# Mutating a minibinder against a Pseudomonadota toxin

The target was a toxin from Pseudomonadota, or possibly one domain of it: MLELLVRPRARRDLKEIWRYTVQQWGAAQADQYLYDLDREIQELLKFPELGTPYEHVRAGYRRLHVKRHLVFYRRDGQRLEIVRVLHDAMDVKSHL

The starting minibinder was: MSFRDLSDEQLDAAFEEAEASEAAFRQRPGSRSTLFDYMKFVIAGDERGLSDDEIDAAWRALQ

Backbone model:
């Protein structure tokens, strides 16, 4: 199982998601959402190729759709690096 | 931050920003802790007014 590394911008993305979710639905819902993201990321650590390639923008990057967000990541040796976590409303290709 | 609010140029800039910090993370080991545990730690530190560097140092000490 790969080891997790959350890059600084992804950490900021996740803090923003947490704060927004707390504001909208409260701490219990924010905990649940974070837990659900974690469960999918744990699967990604076992199977790093679960996400789809995102080569047309960044070589070596992959993305995984989890709940309402896209998790952008890359593998670097024995590490899985979470690079960004962006809201899925921006996935124009999947909606065209 | 919404994916729909970013153009292709803004997305490229967002990834370049994330990559600009790569040198600072090049030597860091990964963690066997879960995303949930890590982020709860980060959020708690942030609520206590700790800087990102202080949170990082504290997390590494617990690993």
């Amino acid at each position: 199982m790969l080891e997790l590394l959350v890059r600084p911008r992804a950490r900021r993305d996740l803090k923003e998601i947490w704060r927004y979710t707390v504001q909208q639905w409260g701490a219990a819902q924010a905990d649940q959402y974070l837990y659900d993201l974690d469960r999918e990321i744990q699967e990604l650590l076992k199977f790093p190729e679960l996400g789809t390639p995102y080569e047309h923008v960044r070589a070596g990057y992959r993305r995984l759709h989890v709940k309402r967000h896209l998790v952008f990541y890359r593998r670097d040796g024995q590490r899985l690096e979470i690079v960004r976590v962006l809201h899925d409303a921006m996935d124009v290709k999947s909606h065209l | 931050m919404s994916f729909r609010d970013l153009s292709d140029e803004q997305l490229d800039a967002a990834f370049e920003e994330a990559e600009a910090s790569e040198a600072a993370f090049r030597q860091r080991p990964g963690s066997r802790s879960t995303l949930f545990d890590y982020m709860k730690f980060v959020i708690a530190g942030d609520e206590r007014g700790l800087s990102d560097d202080e949170i990082d140092a504290a997390w590494r000490a617990l690993q």

All structures and outcomes here are computed predictions that have not been checked by measurement.

## Candidate 1: A to L at position 14, A to P at position 23

In the binder's first helix, A14 grazed target R84, while A23, in the following loop, had no stable contact. For binding to the target, the pair was predicted to be beneficial, and this candidate became the template.

L14 only brushed target R84 and L86, but P23 rested against target L5 and R7. Nearby, binder A24 gained a backbone hydrogen bond with target V6. Proline restricts the backbone and may have helped align this segment, though neither mutation was tested alone.

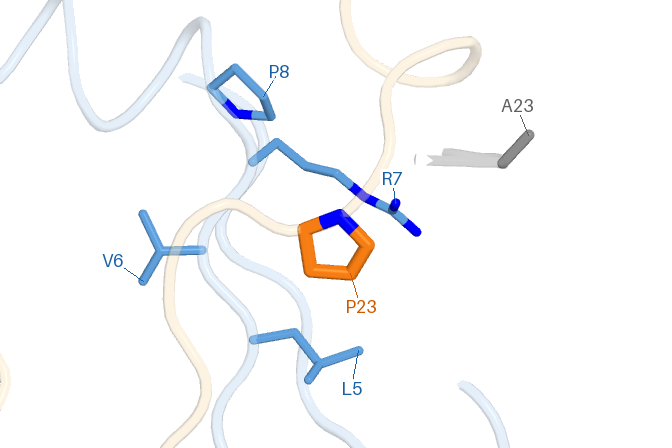
A to P at position 23 near target L5 and R7, with the old binder overlaid on the new pose, the old side chain gray, the new one orange and target residues blue. Only one of the repeated predictions is pictured each time, with dashes for its possible hydrogen bonds; the text follows the consensus of the predictions, so the two can differ.

## Candidate 2: Y to R at position 38, E to D at position 47

In the binder's second helix, Y38 lay against target R11 and hydrogen-bonded to it, while E47 skimmed target W18. Introduced into the template, the mutations produced a loss in predicted binding and were dropped.

D47 formed a salt bridge with target R19, but R38 found no lasting partner, plausibly because target R11 repelled another positive charge.

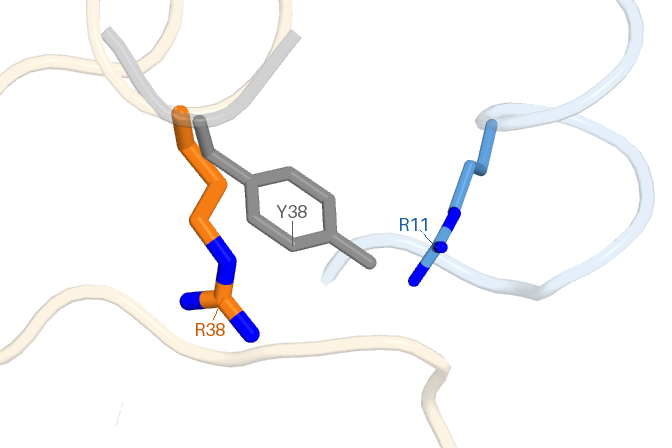
Y to R at position 38, beside target R11.

## Candidate 3: L to V at position 14, F to L at position 25

Binder L14 brushed target R84 and L86, and F25, in the binder's strand, met target V6 through packing and a backbone hydrogen bond. With these mutations, modelled binding appeared unaffected, so the template stayed.

V14 settled against target R84, and L25 kept both interactions with target V6. An aromatic ring seemed unnecessary there.

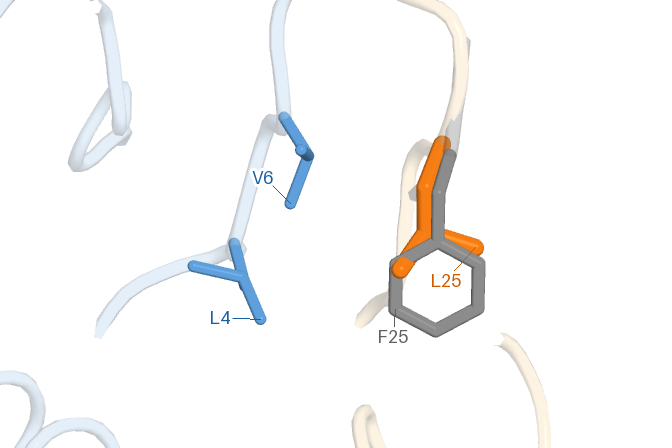
F to L at position 25, near target L4 and V6.

## Candidate 4: A to L at position 24, R to E at position 28

Binder A24 paired backbones with target V6 and touched target P8 and R11, while loop residue R28 formed a salt bridge with target E3. For predicted binding, the mutations were neutral, and neither was kept.

L24 preserved alanine's contacts, whereas E28 put a negative charge beside target E3. Either the bridge mattered little or the two changes offset each other.

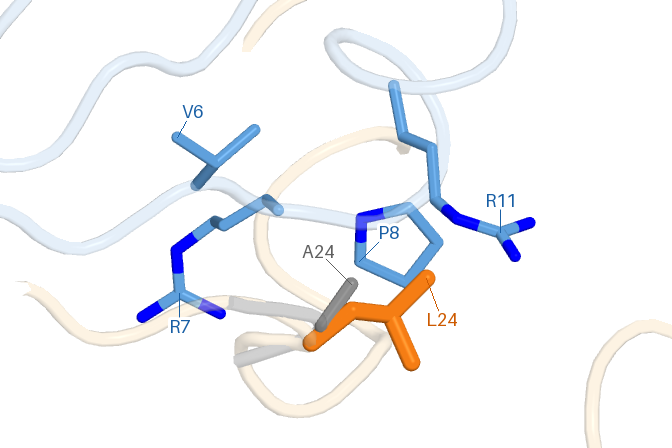
A to L at position 24, near target V6, P8 and R11.

## Candidate 5: E to R at position 17, R to Q at position 28

Binder E17, in the first helix, and R28 made salt bridges with target R9 and E3, respectively. Replacing them produced no net change in computed binding, and the template stood.

R17 had no stable contact, while Q28 hydrogen-bonded to target E3. Neither bridge seemed essential, perhaps because water competes well for charged groups.

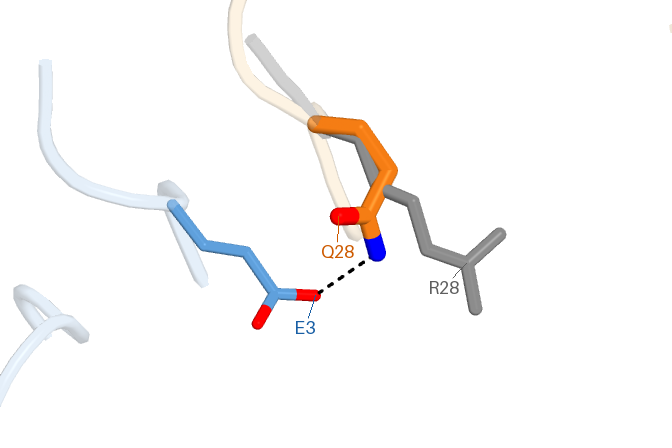
R to Q at position 28, beside target E3.

## Candidate 6: A to Q at position 18, F to D at position 25

In the binder's first helix, A18 sat against target R9 and R84, while F25 held target V6. In the presence of these mutations, predicted binding appeared greatly diminished, and both were discarded.

The binder shifted, Q18 met target P8, and D25 lost the strand's hold on target V6. A charge probably suited that nonpolar neighbor poorly, although the larger residue at 18 may also have contributed.

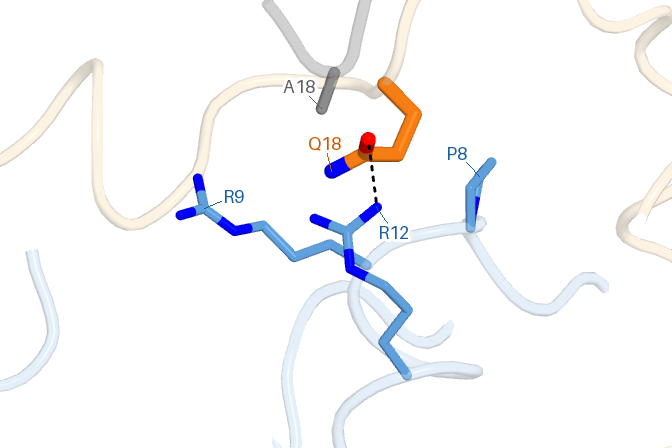
A to Q at position 18 near target P8, R9 and R12, with the old binder overlaid on the new pose.

## Candidate 7: Q to F at position 27, T to H at position 34

Binder Q27 paired backbones with target L4 and hydrogen-bonded to target Q42, while loop residue T34 grazed target D38. For binding, the pair was predicted to be detrimental and was not kept.

F27 retained the strand pairing, but its side chain could not hydrogen-bond to target Q42. H34 picked up that partner, perhaps as a poorer substitute.

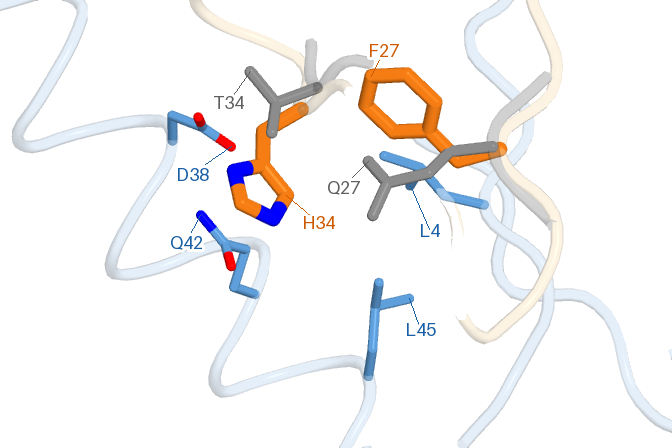
Q to F at position 27 and T to H at position 34, near target L4, D38 and Q42.

## Candidate 8: P to A at position 23, F to Y at position 36

Binder P23 touched target L5 and R7, and F36, in the second helix, nestled among target D31, L34, Y35 and D38. The mutations produced a loss in modelled binding, leaving the template unchanged.

Y36 kept those neighbors and added a hydrogen bond to target D31. However, A23 lost contact, and binder S21 lost its hydrogen bond to target R7. A looser loop may have outweighed the new bond.

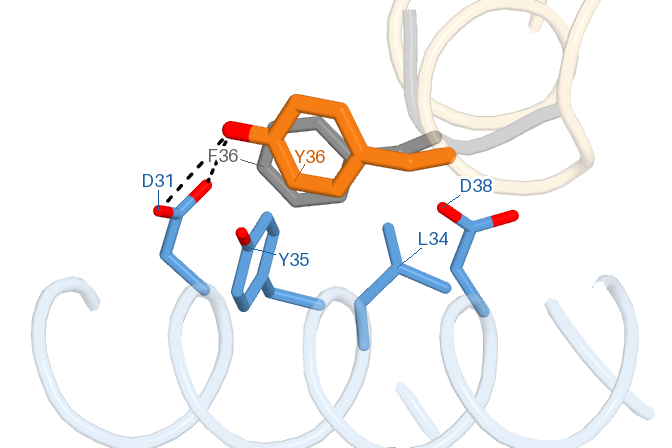
F to Y at position 36, among target D31, L34, Y35 and D38.

## Candidate 9: P to A at position 29, K to F at position 40

Binder loop residue P29 leaned on target E3, and K40, in the second helix, formed a salt bridge with target D31. With both replaced, computed binding appeared diminished, and the candidate was set aside.

A29 only skimmed target M1, and F40 hardly reached target D31. Lost charge pairing, added loop flexibility or both could explain the decline.

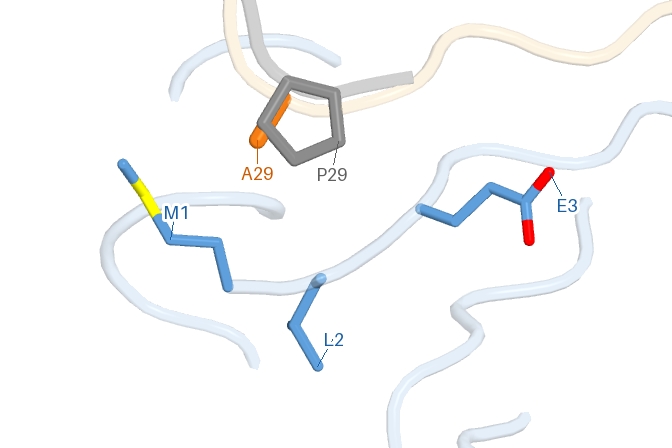
P to A at position 29, near target M1, L2 and E3.

## Candidate 10: E to R at position 16, A to V at position 24

In the binder's first helix, E16 grazed target R58, while A24 contacted target V6, P8 and R11. For binding to the target, the pair was predicted to be beneficial, and it was carried into the new template.

R16 lay against target R58 despite their like charges, V24 kept alanine's contacts, and binder R4 reached target M90. Valine favors strand conformations, which may have helped, but the contacts offered no clear explanation.

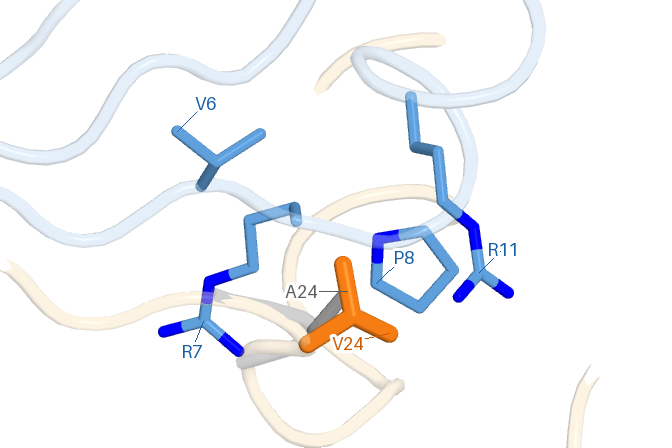
A to V at position 24, near target V6, P8 and R11.

## Candidate 11: D to Y at position 12, F to I at position 36

Binder D12, in the first helix, formed a salt bridge with target R58, while F36 sat among target D31, L34, Y35 and D38. Introduced into the template, the mutations produced a large loss in predicted binding and were rejected.

Y12 traded the bridge for contact with target V57. I36 lost target D31 and the backbone hydrogen bond to target D38. Disturbing both helices' contacts at once probably compounded the cost.

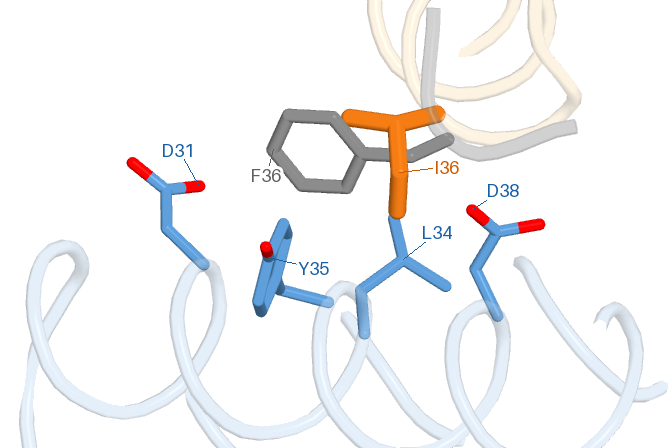
F to I at position 36, near target D31, L34, Y35 and D38.

## Candidate 12: A to Y at position 18, L to I at position 35

Binder A18 touched target R9, and L35, in the second helix, touched target V6 and L14. In the presence of these mutations, modelled binding appeared diminished, so the template stayed.

Y18 hydrogen-bonded to target R7 and E81, and I35 added contacts with target D38 and I41. Yet binder R16 and E19 lost their packing against target R58 and Y61, respectively, suggesting that the bulky ring may have displaced its own helix.

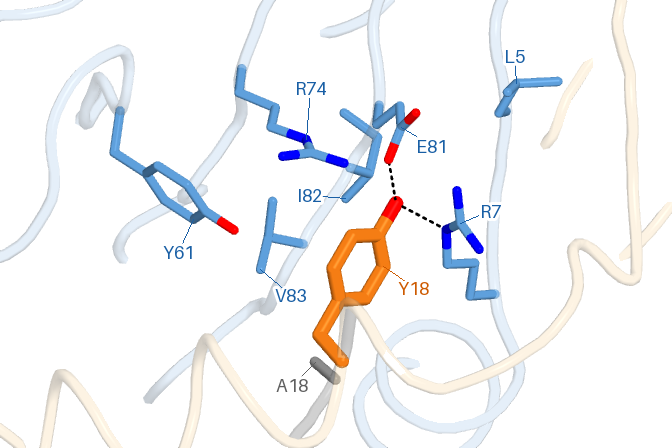
A to Y at position 18, near target R7, E81 and V83.

## Candidate 13: L to I at position 35, V to Y at position 42

Binder L35 met target V6 and L14, while V42, farther along that helix, met target R11 and K15. For predicted binding, the pair was neutral and was not adopted.

I35 contacted target L4, V6 and I41, and Y42 kept valine's partners. Isoleucine thus seemed tolerable on this hydrophobic patch, hinting, without proof, that position 18 was behind the previous decline.

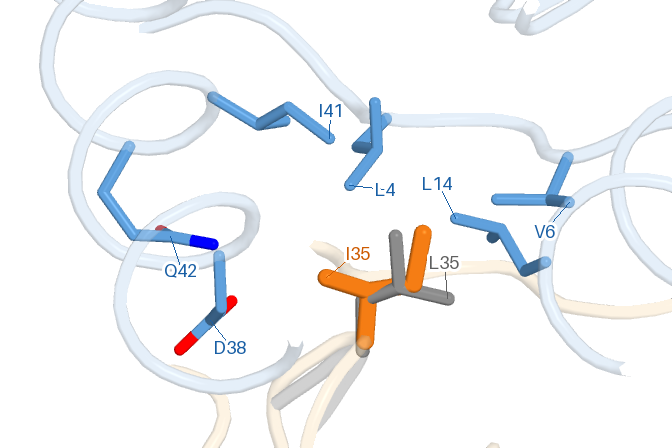
L to I at position 35, near target L4, V6, L14 and I41.

## Candidate 14: F to D at position 15, P to L at position 23

In the binder's first helix, F15 was surrounded by target Y54, V57, R58, Y61, F72 and R84, while P23 touched target L5 and R7. The mutations produced a loss in computed binding and were dropped.

L23 kept proline's partners. D15 formed salt bridges with target R7 and R58 and a hydrogen bond with target Y61, but gave up most of the ring's packing. The polar contacts probably could not replace it, and proline's rigidity was gone too.

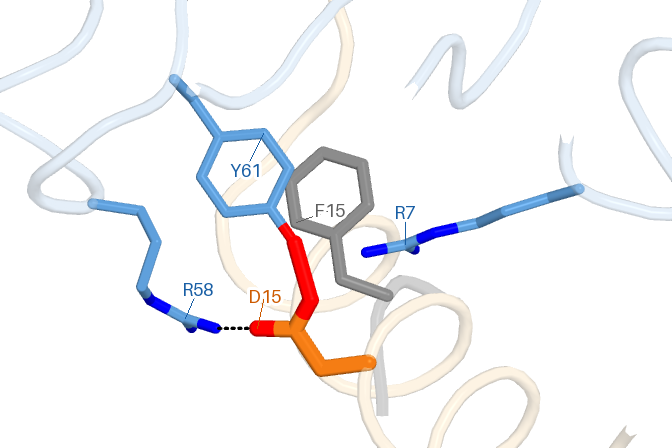
F to D at position 15 near target R7, R58 and Y61, with the old binder overlaid on the new pose.

## Candidate 15: P to G at position 23, K to Y at position 40

Binder P23 rested on target L5 and R7, and K40 paired its charge with target D31. With these mutations, predicted binding appeared diminished, and the template stood.

G23 merely brushed target L5, V6 and R7, and Y40 only grazed target D31. Glycine's flexibility and the missing salt bridge were both plausible causes.

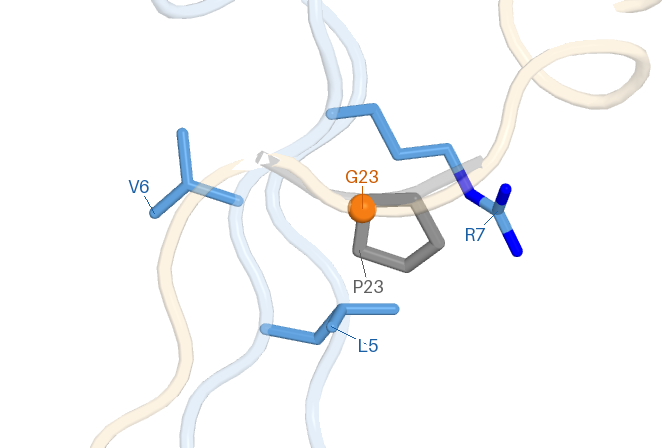
P to G at position 23, near target L5, V6 and R7.

## Candidate 16: F to Q at position 15, F to A at position 25

Binder F15 filled the site around target Y54, Y61 and F72, while F25 lay on target V6. For binding, the pair was predicted to be strongly detrimental and was discarded.

Q15 retained only target Y61, whereas A25 kept its backbone bond and contact with target V6. Removing both rings likely left much less hydrophobic surface buried.

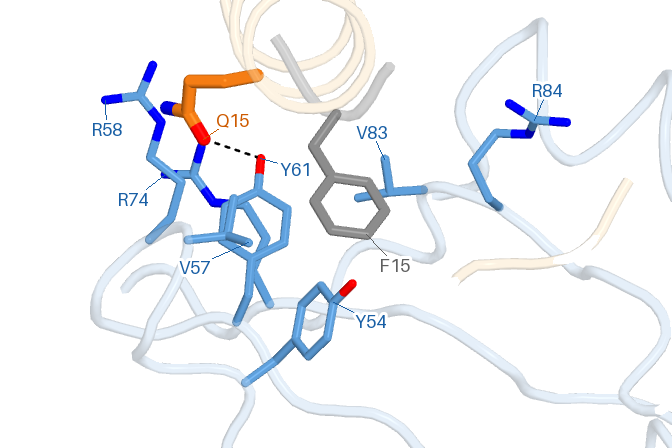
F to Q at position 15, near target Y54, V57, R58, Y61 and R84.

## Candidate 17: E to F at position 17, P to A at position 23

Binder E17 formed a salt bridge with target R9, and P23 touched target L5 and R7. Introduced into the template, the mutations produced a large loss in modelled binding and were not kept.

Neither new residue held a contact, and the binder shifted. The bridge had seemed dispensable in candidate 5, so a loosened loop was a plausible cause, although F17 may have added to the loss.

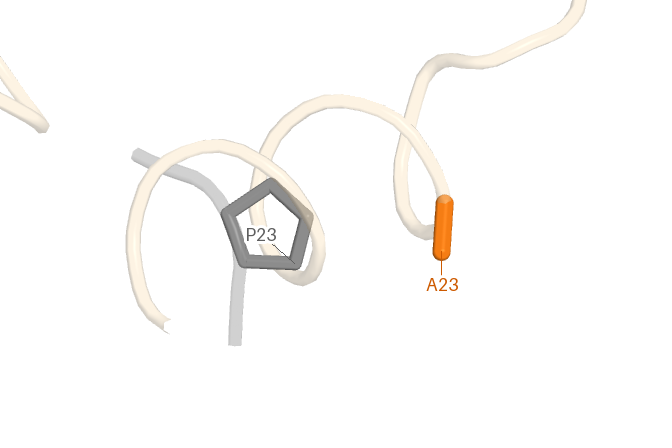
P to A at position 23, with the old binder overlaid on the new pose and no target residue near enough to draw.

## What the predictions favor

The best design was candidate 10, predicted to bind far better than the start. It carried A to L at position 14, E to R at position 16, A to P at position 23 and A to V at position 24.

Its sequence was: MSFRDLSDEQLDALFREAEASEPVFRQRPGSRSTLFDYMKFVIAGDERGLSDDEIDAAWRALQ

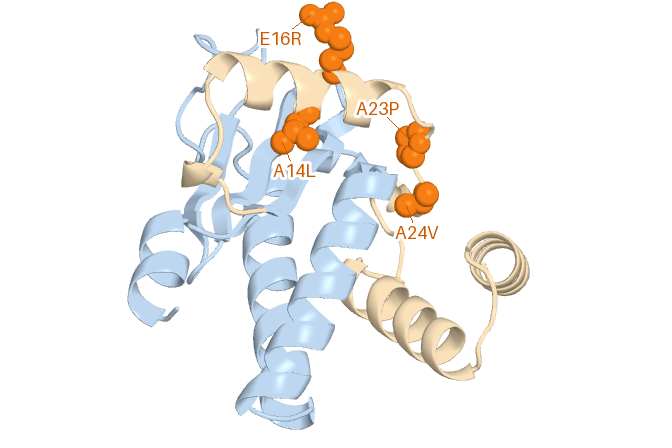
The final complex, with the target pale blue, the binder pale orange and side chains that differ from the start as orange spheres.

Because mutations came in pairs, preferences at single positions remain inferences. In the binder's first helix, the predictions favored a large hydrophobic ring at 15 against target Y54, Y61 and F72, acidic residues at 12 and 19 facing target R58, and a small residue at 18.

In the binder's middle segment, they favored proline at 23, leading into a strand paired with target L4 and V6. Valine suited position 24, phenylalanine or leucine suited 25, and glutamine at 27 reached target Q42. Position 28 tolerated different charges.

In the binder's second helix, they favored leucine or isoleucine at 35, phenylalanine at 36, tyrosine at 38 against target R11, and lysine at 40 opposite target D31. Binder M39 and I43 added hydrophobic contacts, while binder D46, D52 and D56 met the basic patch of target R11, K15 and R19, though these were never varied.

The predictions disfavored designs that put polar residues at 15, enlarged 18, removed the proline at 23, shrank 25 to alanine or aspartate, placed a positive charge at 38, or traded the charges at 12 or 40 for aromatic rings.